The binder covers a largely helical surface on its target, a nucleotidyltransferase family protein from Bacteroidota. Leucines and a tryptophan lie there among acidic and polar side chains, with a short stretch of strand alongside.

The target sequence is: MDLKSIISQHHQAFINLCQKYQVEKIYAFGSSITSNFNPETSDIDIIVKIDIQNPADRGDALLSFWNKLEELFKRKVDLLTDDAIKNPYLKKNIDQTKKLIYDRRGEKVFN

The starting design is an antibody Fv: VH: EVKLLESGGGLVQPGGSQKLSCAASGFTFSDYWMSWVRQAPGKGLEWIGEINSRSSLANYTPSLKDKFIISRDNAKNTLYLQMSKVRSEDTALYYCARSNQNAMDYWGQGTTLTVSS VL: DIVMTQAAFSNPVTLGTSASISCRSSKSFNPLLPFNGLYWYLQKPGQSPQLLIYQLSNRASGVPDRFSSSGSGTDFTLRISRVEAEDVGVYYCAQRDKSLVTFGGGTKLEIK

In silico complex, binder last:
């Protein structure tokens, strides 16, 4: 029902993209984690952390990863980073409701 | 301090070619994307395009991409704009700008290209 | 492609009062995304443009807090509280759609 089921349909390709662009973690949020999510038509809302120190290189990776995800899933992806969320109330709400869907170290959520 | 200095403008005949330069100092040039923006006399800003830090990606306003080529030399801290087949409509003040992949946070003073017979 | 529309002139304002400058996009977008943000630039008379606002509401370094920006969907507004003489110039909104930056036509702020 959720975004994880759509990722399962593209599992190896998704993992390969995450590895290629040095993605550390991906979280889903918003409509992507609700029961109203339509795996065929809904936009995908994710927060991505890319493990690249140089800001310009990280920007390259982020844009390329974003484009490749939209190609893979054949739909719009709303891709955020942690530092893009400036409103403290919005950040708190997202942090309380977001769900981990990729961790480079496996499936374990690390707190 | 960040400085961006455009040069290479001047008078060019229609159909000609011109290469503009932007000399950068006061920051690590290879850590930033760079952009070109132009402003025709009495008109607004028009984004021309950008180039990433490693020259592996350049993006352009679609109507300009066959006409303008953006390049950079990180060893010389210099951004370039190669223009071909210029027309009178290309008469403008050409700015270079530093980009942090999000916003153009520093702009040069611009160099004027005038296209006339 | 997204078209950004601005009125060419604001209503003239009295020094010390507030001004609002509107910007409208032809398509809705999330202005908080990297590579999809909404931006405001100021070009003072005879000067190069300068960044005021990035990603909808973040002020650039050195920009006073009397400048603020808000909006959603297709409608965006730059507000300038306590307008000063140095605020005269042309205000441009801009939108980035991943690989393309599009400026609005600019709005000239005039003082009565």
């Amino acid at each position: 029902m959720d975004l994880k089921s759509i990722i399962s349909q593209h599992h190896q390709a998704f993992i390969n993209l995450c590895q290629k662009y040095q993605v550390e973690k991906i979280y889903a949020f918003g409509s992507s984690i609700t029961s109203n999510f339509n795996p065929e038509t809904s936009d995908i809302d994710i927060i991505v952390k890319i493990d690249i120190q140089n800001p310009a290189d990280r920007g390259d990776a982020l844009l390329s990863f974003w484009n490749k995800l939209e190609e893979l899933f054949k739909r719009k992806v709303d891709l955020l980073t942690d530092d893009a969320i400036k409103n403290p109330y919005l950040k708190k709400n997202i942090d309380q409701t977001k769900k981990l869907i990729y961790d480079r170290r496996g499936e374990k959520v690390f707190n | 301090e960040v400085k961006l200095l455009e040069s290479g403008g001047g008078l060019v005949q229609p159909g000609g070619s011109q290469k503009l330069s932007c000399a950068a100092s006061g920051f690590t040039f290879s850590d930033y994307w760079m952009s070109w923006v132009r402003q025709a006399p009495g008109k607004g800003l028009e984004w021309i395009g950008e180039i990433n830090s490693r020259s592996s990606l350049a993006n352009y306003t679609p109507s300009l991409k066959d006409k303008f080529i953006i390049s950079r030399d990180n060893a010389k801290n210099t951004l370039y704009l190669q223009m071909s087949k210029v027309r009178s409509e290309d008469t403008a003040l050409y700015y270079c700008a530093r980009s942090n992949q999000n916003a153009m946070d520093y702009w040069g003073q611009g160099t004027t290209l005038t296209v006339s017979s | 492609d997204i078209v950004m529309t601005q009125a060419a002139f604001s209503n003239p304002v009295t020094l010390g009062t507030s001004a609002s400058i509107s910007c409208r996009s032809s398509k809705s977008f999330n202005p908080l995304l990297p590579f999809n943000g909404l931006y405001w630039y100021l070009q003072k008379p005879g000067q190069s443009p300068q960044l005021l606002i990035y990603q909808l509401s973040n002020r650039a370094s050195g920009v006073p807090d009397r400048f603020s920006s808000s909006g959603s969907g297709t409608d965006f507004t730059l507000r300038i509280s306590r307008v000063e003489a140095e605020d005269v110039g042309v205000y441009y909104c801009a939108q980035r759609d991943k690989s393309l930056v599009t400026f609005g036509g600019g709005t000239k702020l005039e003082i009565k």

Residues are numbered sequentially along each chain, without an antibody numbering scheme. All structures and binding outcomes here are computed predictions, and none has been measured in an experiment. Each substitution is made in the best design so far, which at first is the starting design.

What happens on changing light-chain leucine 33 to tyrosine, where the leucine in CDR-L1 rests against target Trp66, Asp78 and Leu80? The design is predicted to bind worse, so the leucine stays. The modelled complex is too uncertain to show what tyrosine touches, but its larger, rigid ring may fit poorly where helix and strand meet.

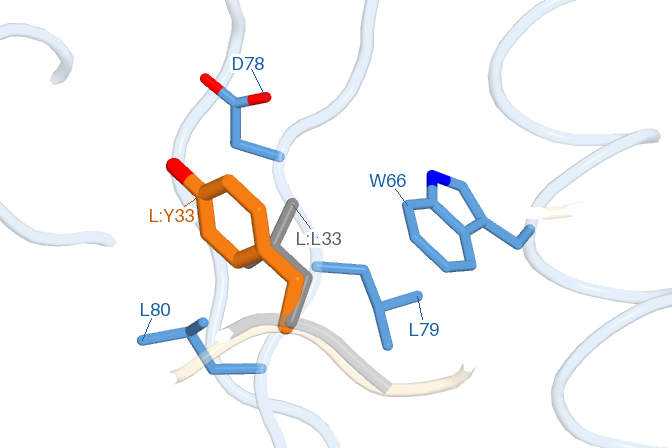
Light-chain leucine 33 to tyrosine, with the old side chain gray, the new one orange, and target Trp66, Asp78, Leu79 and Leu80 blue. Only one of the repeated predictions is pictured each time, with dashes for its possible hydrogen bonds; only those that persist from model to model count as bonds in the text.

Light-chain Lys98 in CDR-L3 lies along target Leu63, Trp66 and Asn67, hydrogen-bonds to that asparagine and forms a salt bridge with target Glu70. What does changing lysine 98 to valine do? Predicted binding is far worse, and the substitution is dropped. No reliable structure emerges, but valine is short and uncharged, so it presumably gives up both polar interactions.

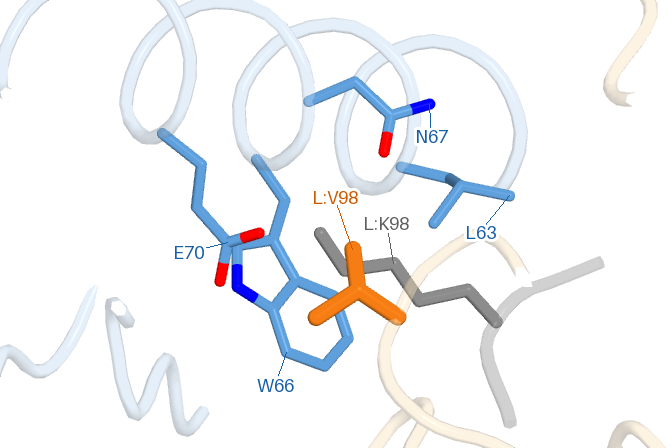
Light-chain lysine 98 to valine, with target Leu63, Trp66, Asn67 and Glu70.

How does light-chain lysine 98 to tyrosine fare, replacing the same contacts with target Leu63, Trp66, Asn67 and Glu70? This design is also predicted to bind far worse than the start. Its contacts are uncertain. Tyrosine offers length and a hydroxyl group, but probably cannot stand in for a flexible chain ending in a positive charge.

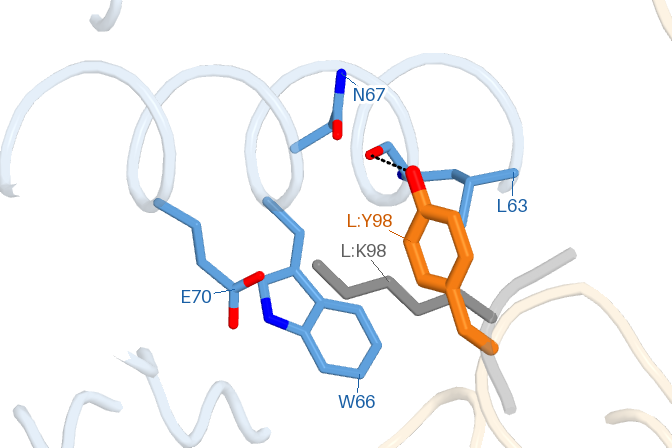
Light-chain lysine 98 to tyrosine, beside target Leu63, Trp66, Asn67 and Glu70.

And light-chain lysine 98 to threonine, a small polar residue in place of the one bonded to target Asn67 and Glu70? Again the design is predicted to bind far worse, with no dependable placement, and lysine is retained. Together the three replacements suggest that this site favors lysine's combination of reach and charge.

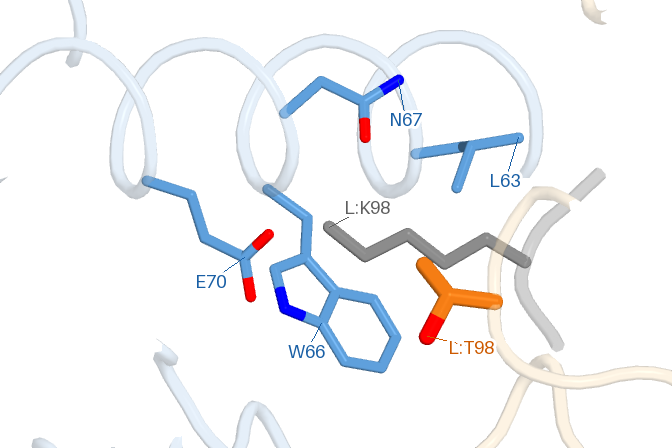
Light-chain lysine 98 to threonine, near target Leu63, Trp66, Asn67 and Glu70.

Light-chain Leu32 in CDR-L1 only grazes target Leu80, Ala84 and Leu90. What follows from changing leucine 32 to alanine? The design is predicted to bind far worse and is set aside. Its arrangement is unclear, and such light contacts do not explain so large a loss. The leucine may help shape its loop or shelter the nonpolar edge of the interface.

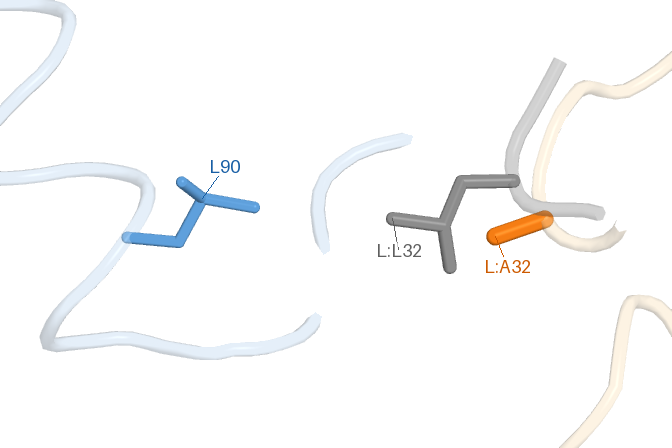
Light-chain leucine 32 to alanine, with target Leu90.

What is the effect of heavy-chain arginine 54 to aspartate, given that this CDR-H2 arginine forms a salt bridge with target Asp57? Binding is predicted to be far worse, so arginine stays. The new contacts cannot be trusted, but a negative charge close to target Asp57 and Asp60 is likely to be repelled.

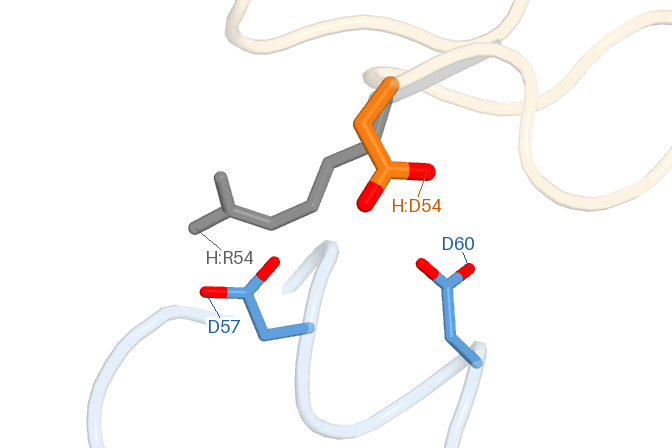
Heavy-chain arginine 54 to aspartate, with target Asp57 and Asp60.

Light-chain Phe35 in CDR-L1 sits against target Gly59, Leu62 and Leu63. How does changing phenylalanine 35 to arginine turn out? The design is predicted to bind worse and is not kept. It has no well-defined position on the target, and the probable cost is a charged group on a nonpolar patch.

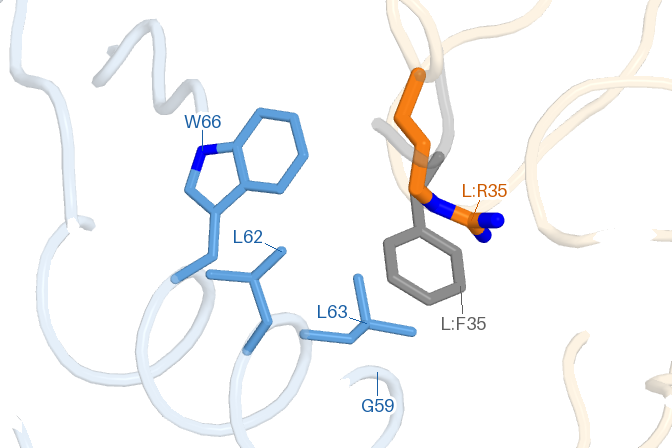
Light-chain phenylalanine 35 to arginine, with target Gly59, Leu62, Leu63 and Trp66.

What about the opposite charge, light-chain phenylalanine 35 to aspartate, where the ring meets target Gly59, Leu62 and Leu63? This one is predicted to bind far worse than the start, which remains the best design so far. Although the structure is uncertain, aspartate plausibly covers little of the patch and is costly to remove from water.

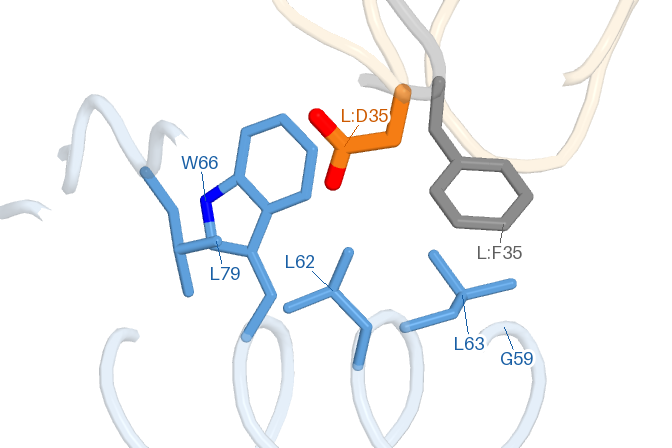
Light-chain phenylalanine 35 to aspartate, overlaid on the earlier design's pose, with target Gly59, Leu62, Leu63, Trp66 and Leu79.

What comes of changing heavy-chain arginine 54 to proline, replacing the salt-bridge partner of target Asp57? Predicted binding is about the same, and the starting design is retained. Proline merely brushes target Asp60. The salt bridge therefore seems dispensable, which suggests that aspartate here suffers mainly from its negative charge.

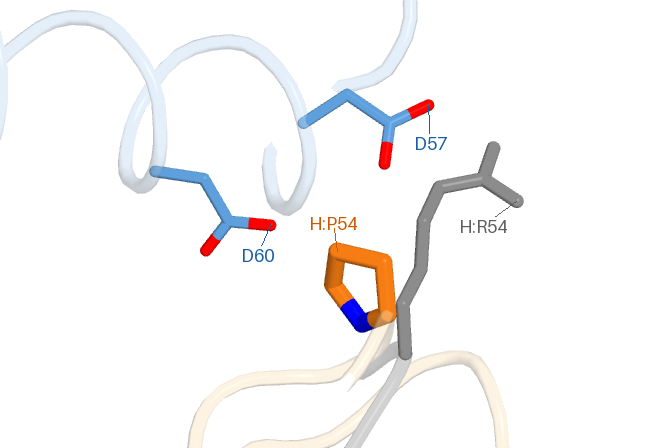
Heavy-chain arginine 54 to proline, with target Asp57 and Asp60.

Heavy-chain Leu57 in CDR-H2 makes a nonpolar contact with target Leu63. What happens on changing leucine 57 to lysine? The design is predicted to bind better and becomes the best design so far. Lysine has no consistent contact with the target, but the interface shifts. Heavy-chain Trp33 gains a hydrogen bond to the backbone of target Ala56, while target Asp57 gains a hydrogen bond from heavy-chain Ser53 and close contact with heavy-chain Arg54. Target Asp60 loses its hydrogen bond to heavy-chain Trp33 and its contact with heavy-chain Asn52, and light-chain Pro34 leaves target Leu79. The benefit may come from this resettling, or from added positive charge near an acidic helix.

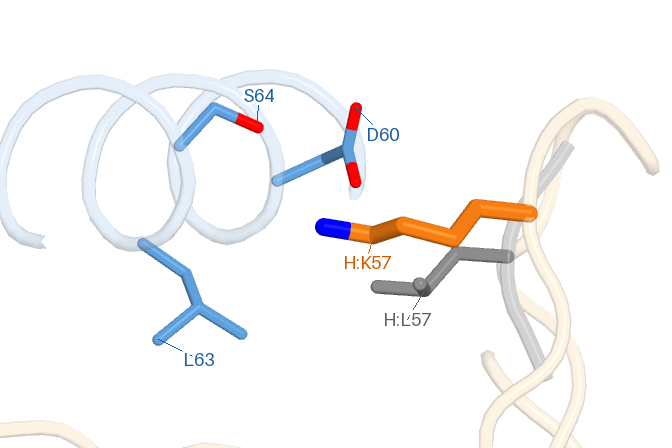
Heavy-chain leucine 57 to lysine, with target Asp60, Leu63 and Ser64.

In this background, light-chain Phe35 touches target Gly59, Leu62, Leu63 and Trp66. How does phenylalanine 35 to glutamine fare? It is predicted to bind far worse and is discarded. No trustworthy contacts emerge, but since glutamine is neutral, charge is unlikely to be the whole problem at this position. Losing the broad nonpolar ring probably matters too.

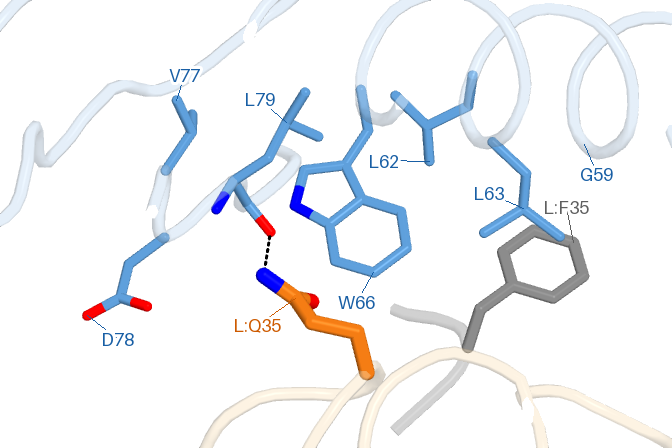
Light-chain phenylalanine 35 to glutamine, with target residues including Gly59, Leu62, Leu63 and Trp66.

What does heavy-chain tyrosine 32 to aspartate do, when this CDR-H1 tyrosine has only a glancing contact with target Ala56? The design is predicted to bind far worse, so tyrosine stays. The complex is poorly defined, and the old contact does not account for the loss. The ring may support the loop, or another negative charge may be unwelcome near the acidic helix.

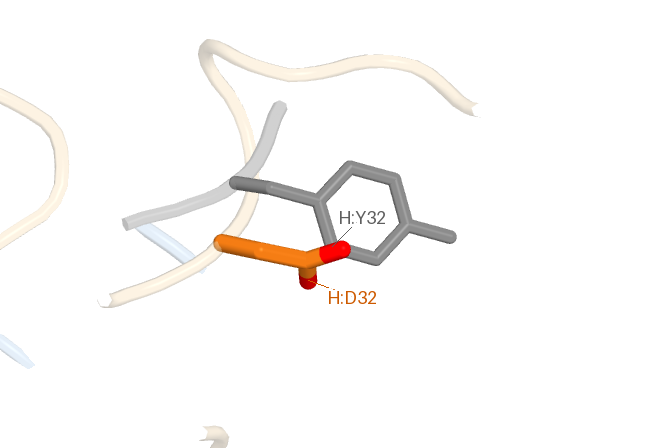
Heavy-chain tyrosine 32 to aspartate, with no target residue close enough to be drawn.

What results from light-chain phenylalanine 35 to isoleucine, exchanging the ring against target Gly59, Leu62, Leu63 and Trp66 for another nonpolar side chain? Predicted binding is far worse, and phenylalanine is kept. The placement is unreliable, but hydrophobicity alone appears insufficient. Isoleucine branches near the backbone and may be unable to cover the surface that a flat ring does.

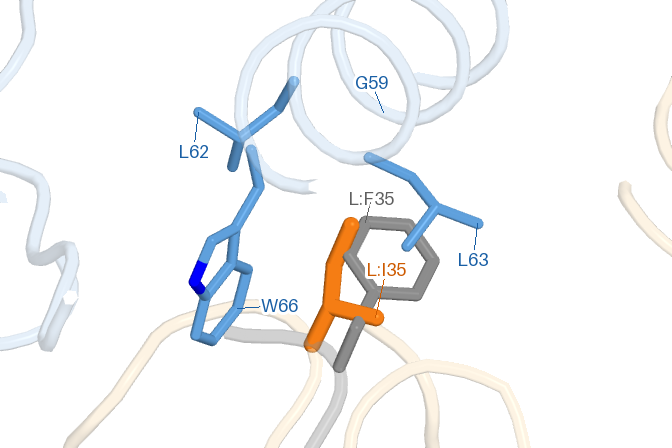
Light-chain phenylalanine 35 to isoleucine, with target Gly59, Leu62, Leu63 and Trp66.

Light-chain Ser99 in CDR-L3 just reaches target Leu63. What is the effect of changing serine 99 to alanine? The design is predicted to bind better, and alanine is carried forward with heavy-chain Lys57. Its contact with target Leu63 is still slight. Elsewhere, heavy-chain Asn52 returns to target Asp60 and light-chain Pro34 settles against target Trp66 and Leu79, while light-chain Leu33 loses target Leu80. Removing a hydroxyl beside a leucine may suit the nonpolar surroundings and let nearby loops adjust.

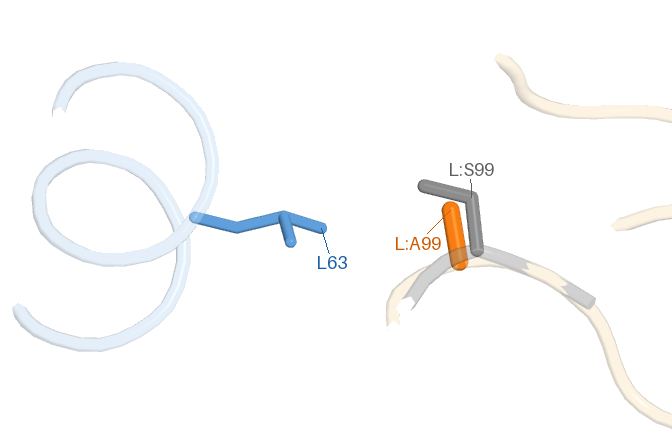
Light-chain serine 99 to alanine, with target Leu63.

Heavy-chain Trp33 in CDR-H1 now lies against target Ala56, Gly59 and Asp60, with hydrogen bonds to that alanine's backbone and to the aspartate. What follows from changing tryptophan 33 to phenylalanine? The design is predicted to bind far worse, and tryptophan remains. Phenylalanine touches only target Asp60. Heavy-chain Ser53 also loses its hydrogen bond to target Asp57, and light-chain Lys98 loses contact with target Leu63. The smaller ring and the missing indole NH, which donates hydrogen bonds, probably both contribute.

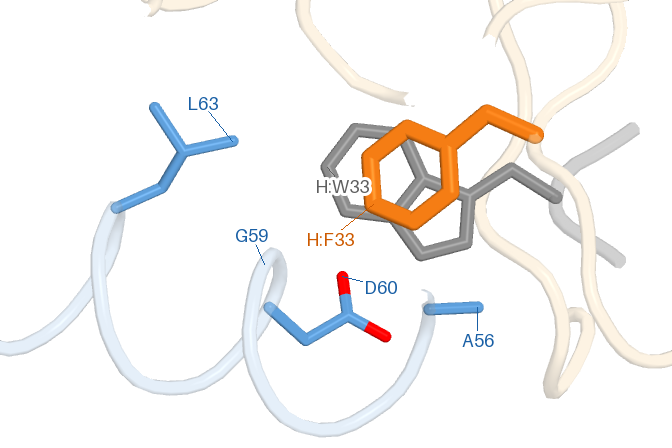
Heavy-chain tryptophan 33 to phenylalanine, with target Ala56, Gly59, Asp60 and Leu63.

How does heavy-chain asparagine 52 to leucine turn out, where the CDR-H2 asparagine rests against target Asp60? This design is predicted to bind better and becomes the best design so far. Leucine keeps that contact and reaches target Leu63, as heavy-chain Trp33 now does. The backbones of heavy-chain Ser53 and Arg54 gain hydrogen bonds to target Asp60. In exchange, heavy-chain Asp31 loses a hydrogen bond to target Asn54, and heavy-chain Trp33 gives up its bond to the target Ala56 backbone and its contact with target Gly59. Leucine likely extends the nonpolar contact while helping the loop settle around the aspartate.

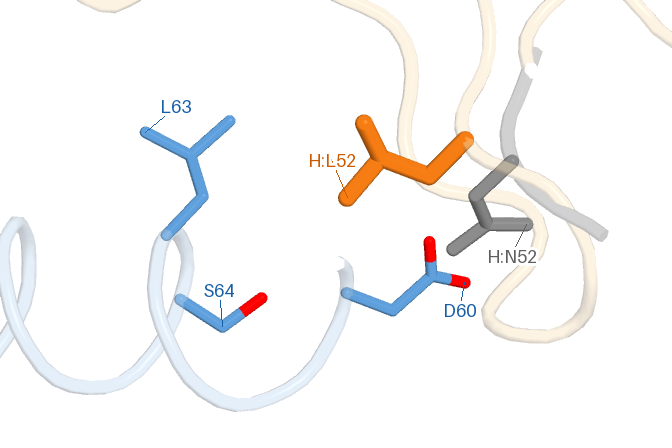
Heavy-chain asparagine 52 to leucine, with target Asp60, Leu63 and Ser64.

What does light-chain phenylalanine 35 to leucine do, with the ring still spanning target Gly59, Leu62, Leu63 and Trp66? Binding is predicted to be worse, so the ring stays. Leucine holds only target Leu63. Heavy-chain Asp31 and Trp33 recover contacts with target Asn54 and Gly59, respectively, but heavy-chain Ser53 loses its backbone bond to target Asp60, and heavy-chain Gln101 trades its hydrogen bond to target Ala56 for simple contact. Reduced coverage of the patch is the likely cause, in keeping with the other replacements here.

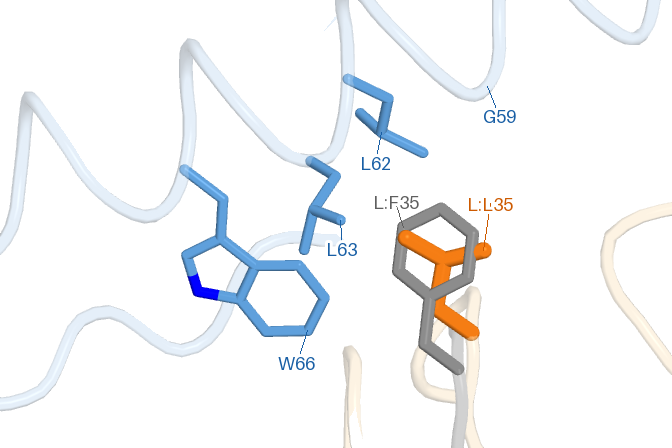
Light-chain phenylalanine 35 to leucine, with target Gly59, Leu62, Leu63 and Trp66.

Light-chain Leu33 now contacts target Trp66 and Asp78. What comes of changing leucine 33 to asparagine? The design is predicted to bind worse and is not adopted. Asparagine touches only target Trp66. Heavy-chain Asp31 gains contacts with target Asn54 and Pro55, and heavy-chain Trp33 moves its hydrogen bond from target Asp60 to the target Ala56 backbone, but both it and heavy-chain Leu52 lose target Leu63. Taken with tyrosine, this suggests that a medium-sized nonpolar side chain suits the position.

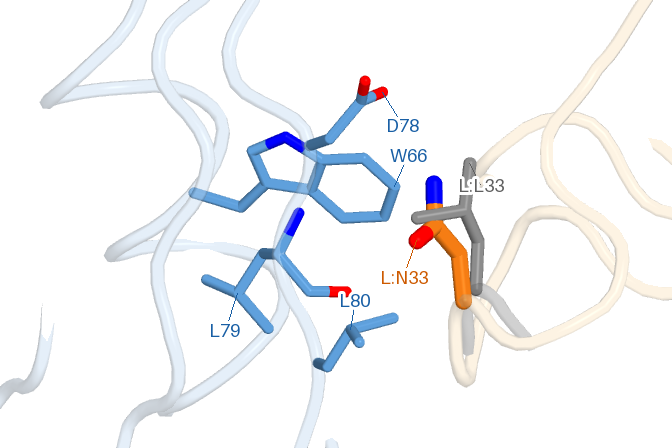
Light-chain leucine 33 to asparagine, with target Trp66, Asp78, Leu79 and Leu80.

The best design overall combines heavy-chain leucine 57 to lysine, light-chain serine 99 to alanine and heavy-chain asparagine 52 to leucine, and it is predicted to bind far better than the start, with a confidently modelled interface.

Its sequence is: VH: EVKLLESGGGLVQPGGSQKLSCAASGFTFSDYWMSWVRQAPGKGLEWIGEILSRSSKANYTPSLKDKFIISRDNAKNTLYLQMSKVRSEDTALYYCARSNQNAMDYWGQGTTLTVSS VL: DIVMTQAAFSNPVTLGTSASISCRSSKSFNPLLPFNGLYWYLQKPGQSPQLLIYQLSNRASGVPDRFSSSGSGTDFTLRISRVEAEDVGVYYCAQRDKALVTFGGGTKLEIK

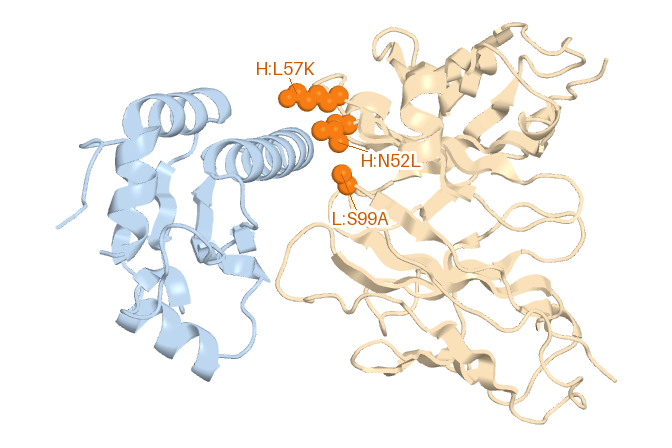
The whole final complex, with the target pale blue, the binder pale orange and the side chains that differ from the start as orange spheres.

The predictions favor a binder that covers the target's nonpolar patch, around Leu62, Leu63 and Trp66 and out to the strand, with closely fitting side chains. That means an aromatic phenylalanine at light-chain 35, leucines at light-chain 32 and 33, and light-chain Pro34 between them. Leucine at heavy-chain 52 and alanine at light-chain 99 are preferred to the original polar residues beside target Leu63. Light-chain 98 calls for a long, positive lysine that can cross the patch to target Asn67 and Glu70.

Around target Asp57 and Asp60, the predictions favor hydrogen-bond donors, supplied by heavy-chain Trp33 and the backbone of heavy-chain residues 53 to 55. Lysine is preferred to leucine at heavy-chain 57 even without a steady contact, while the salt bridge from heavy-chain Arg54 appears optional. The changes to avoid are aspartate at heavy-chain 32 or 54, polar or charged replacements for light-chain Leu33 and Phe35, and smaller substitutes for the aromatic anchors. Even trimming a lightly engaged residue such as light-chain Leu32 can carry a large predicted cost.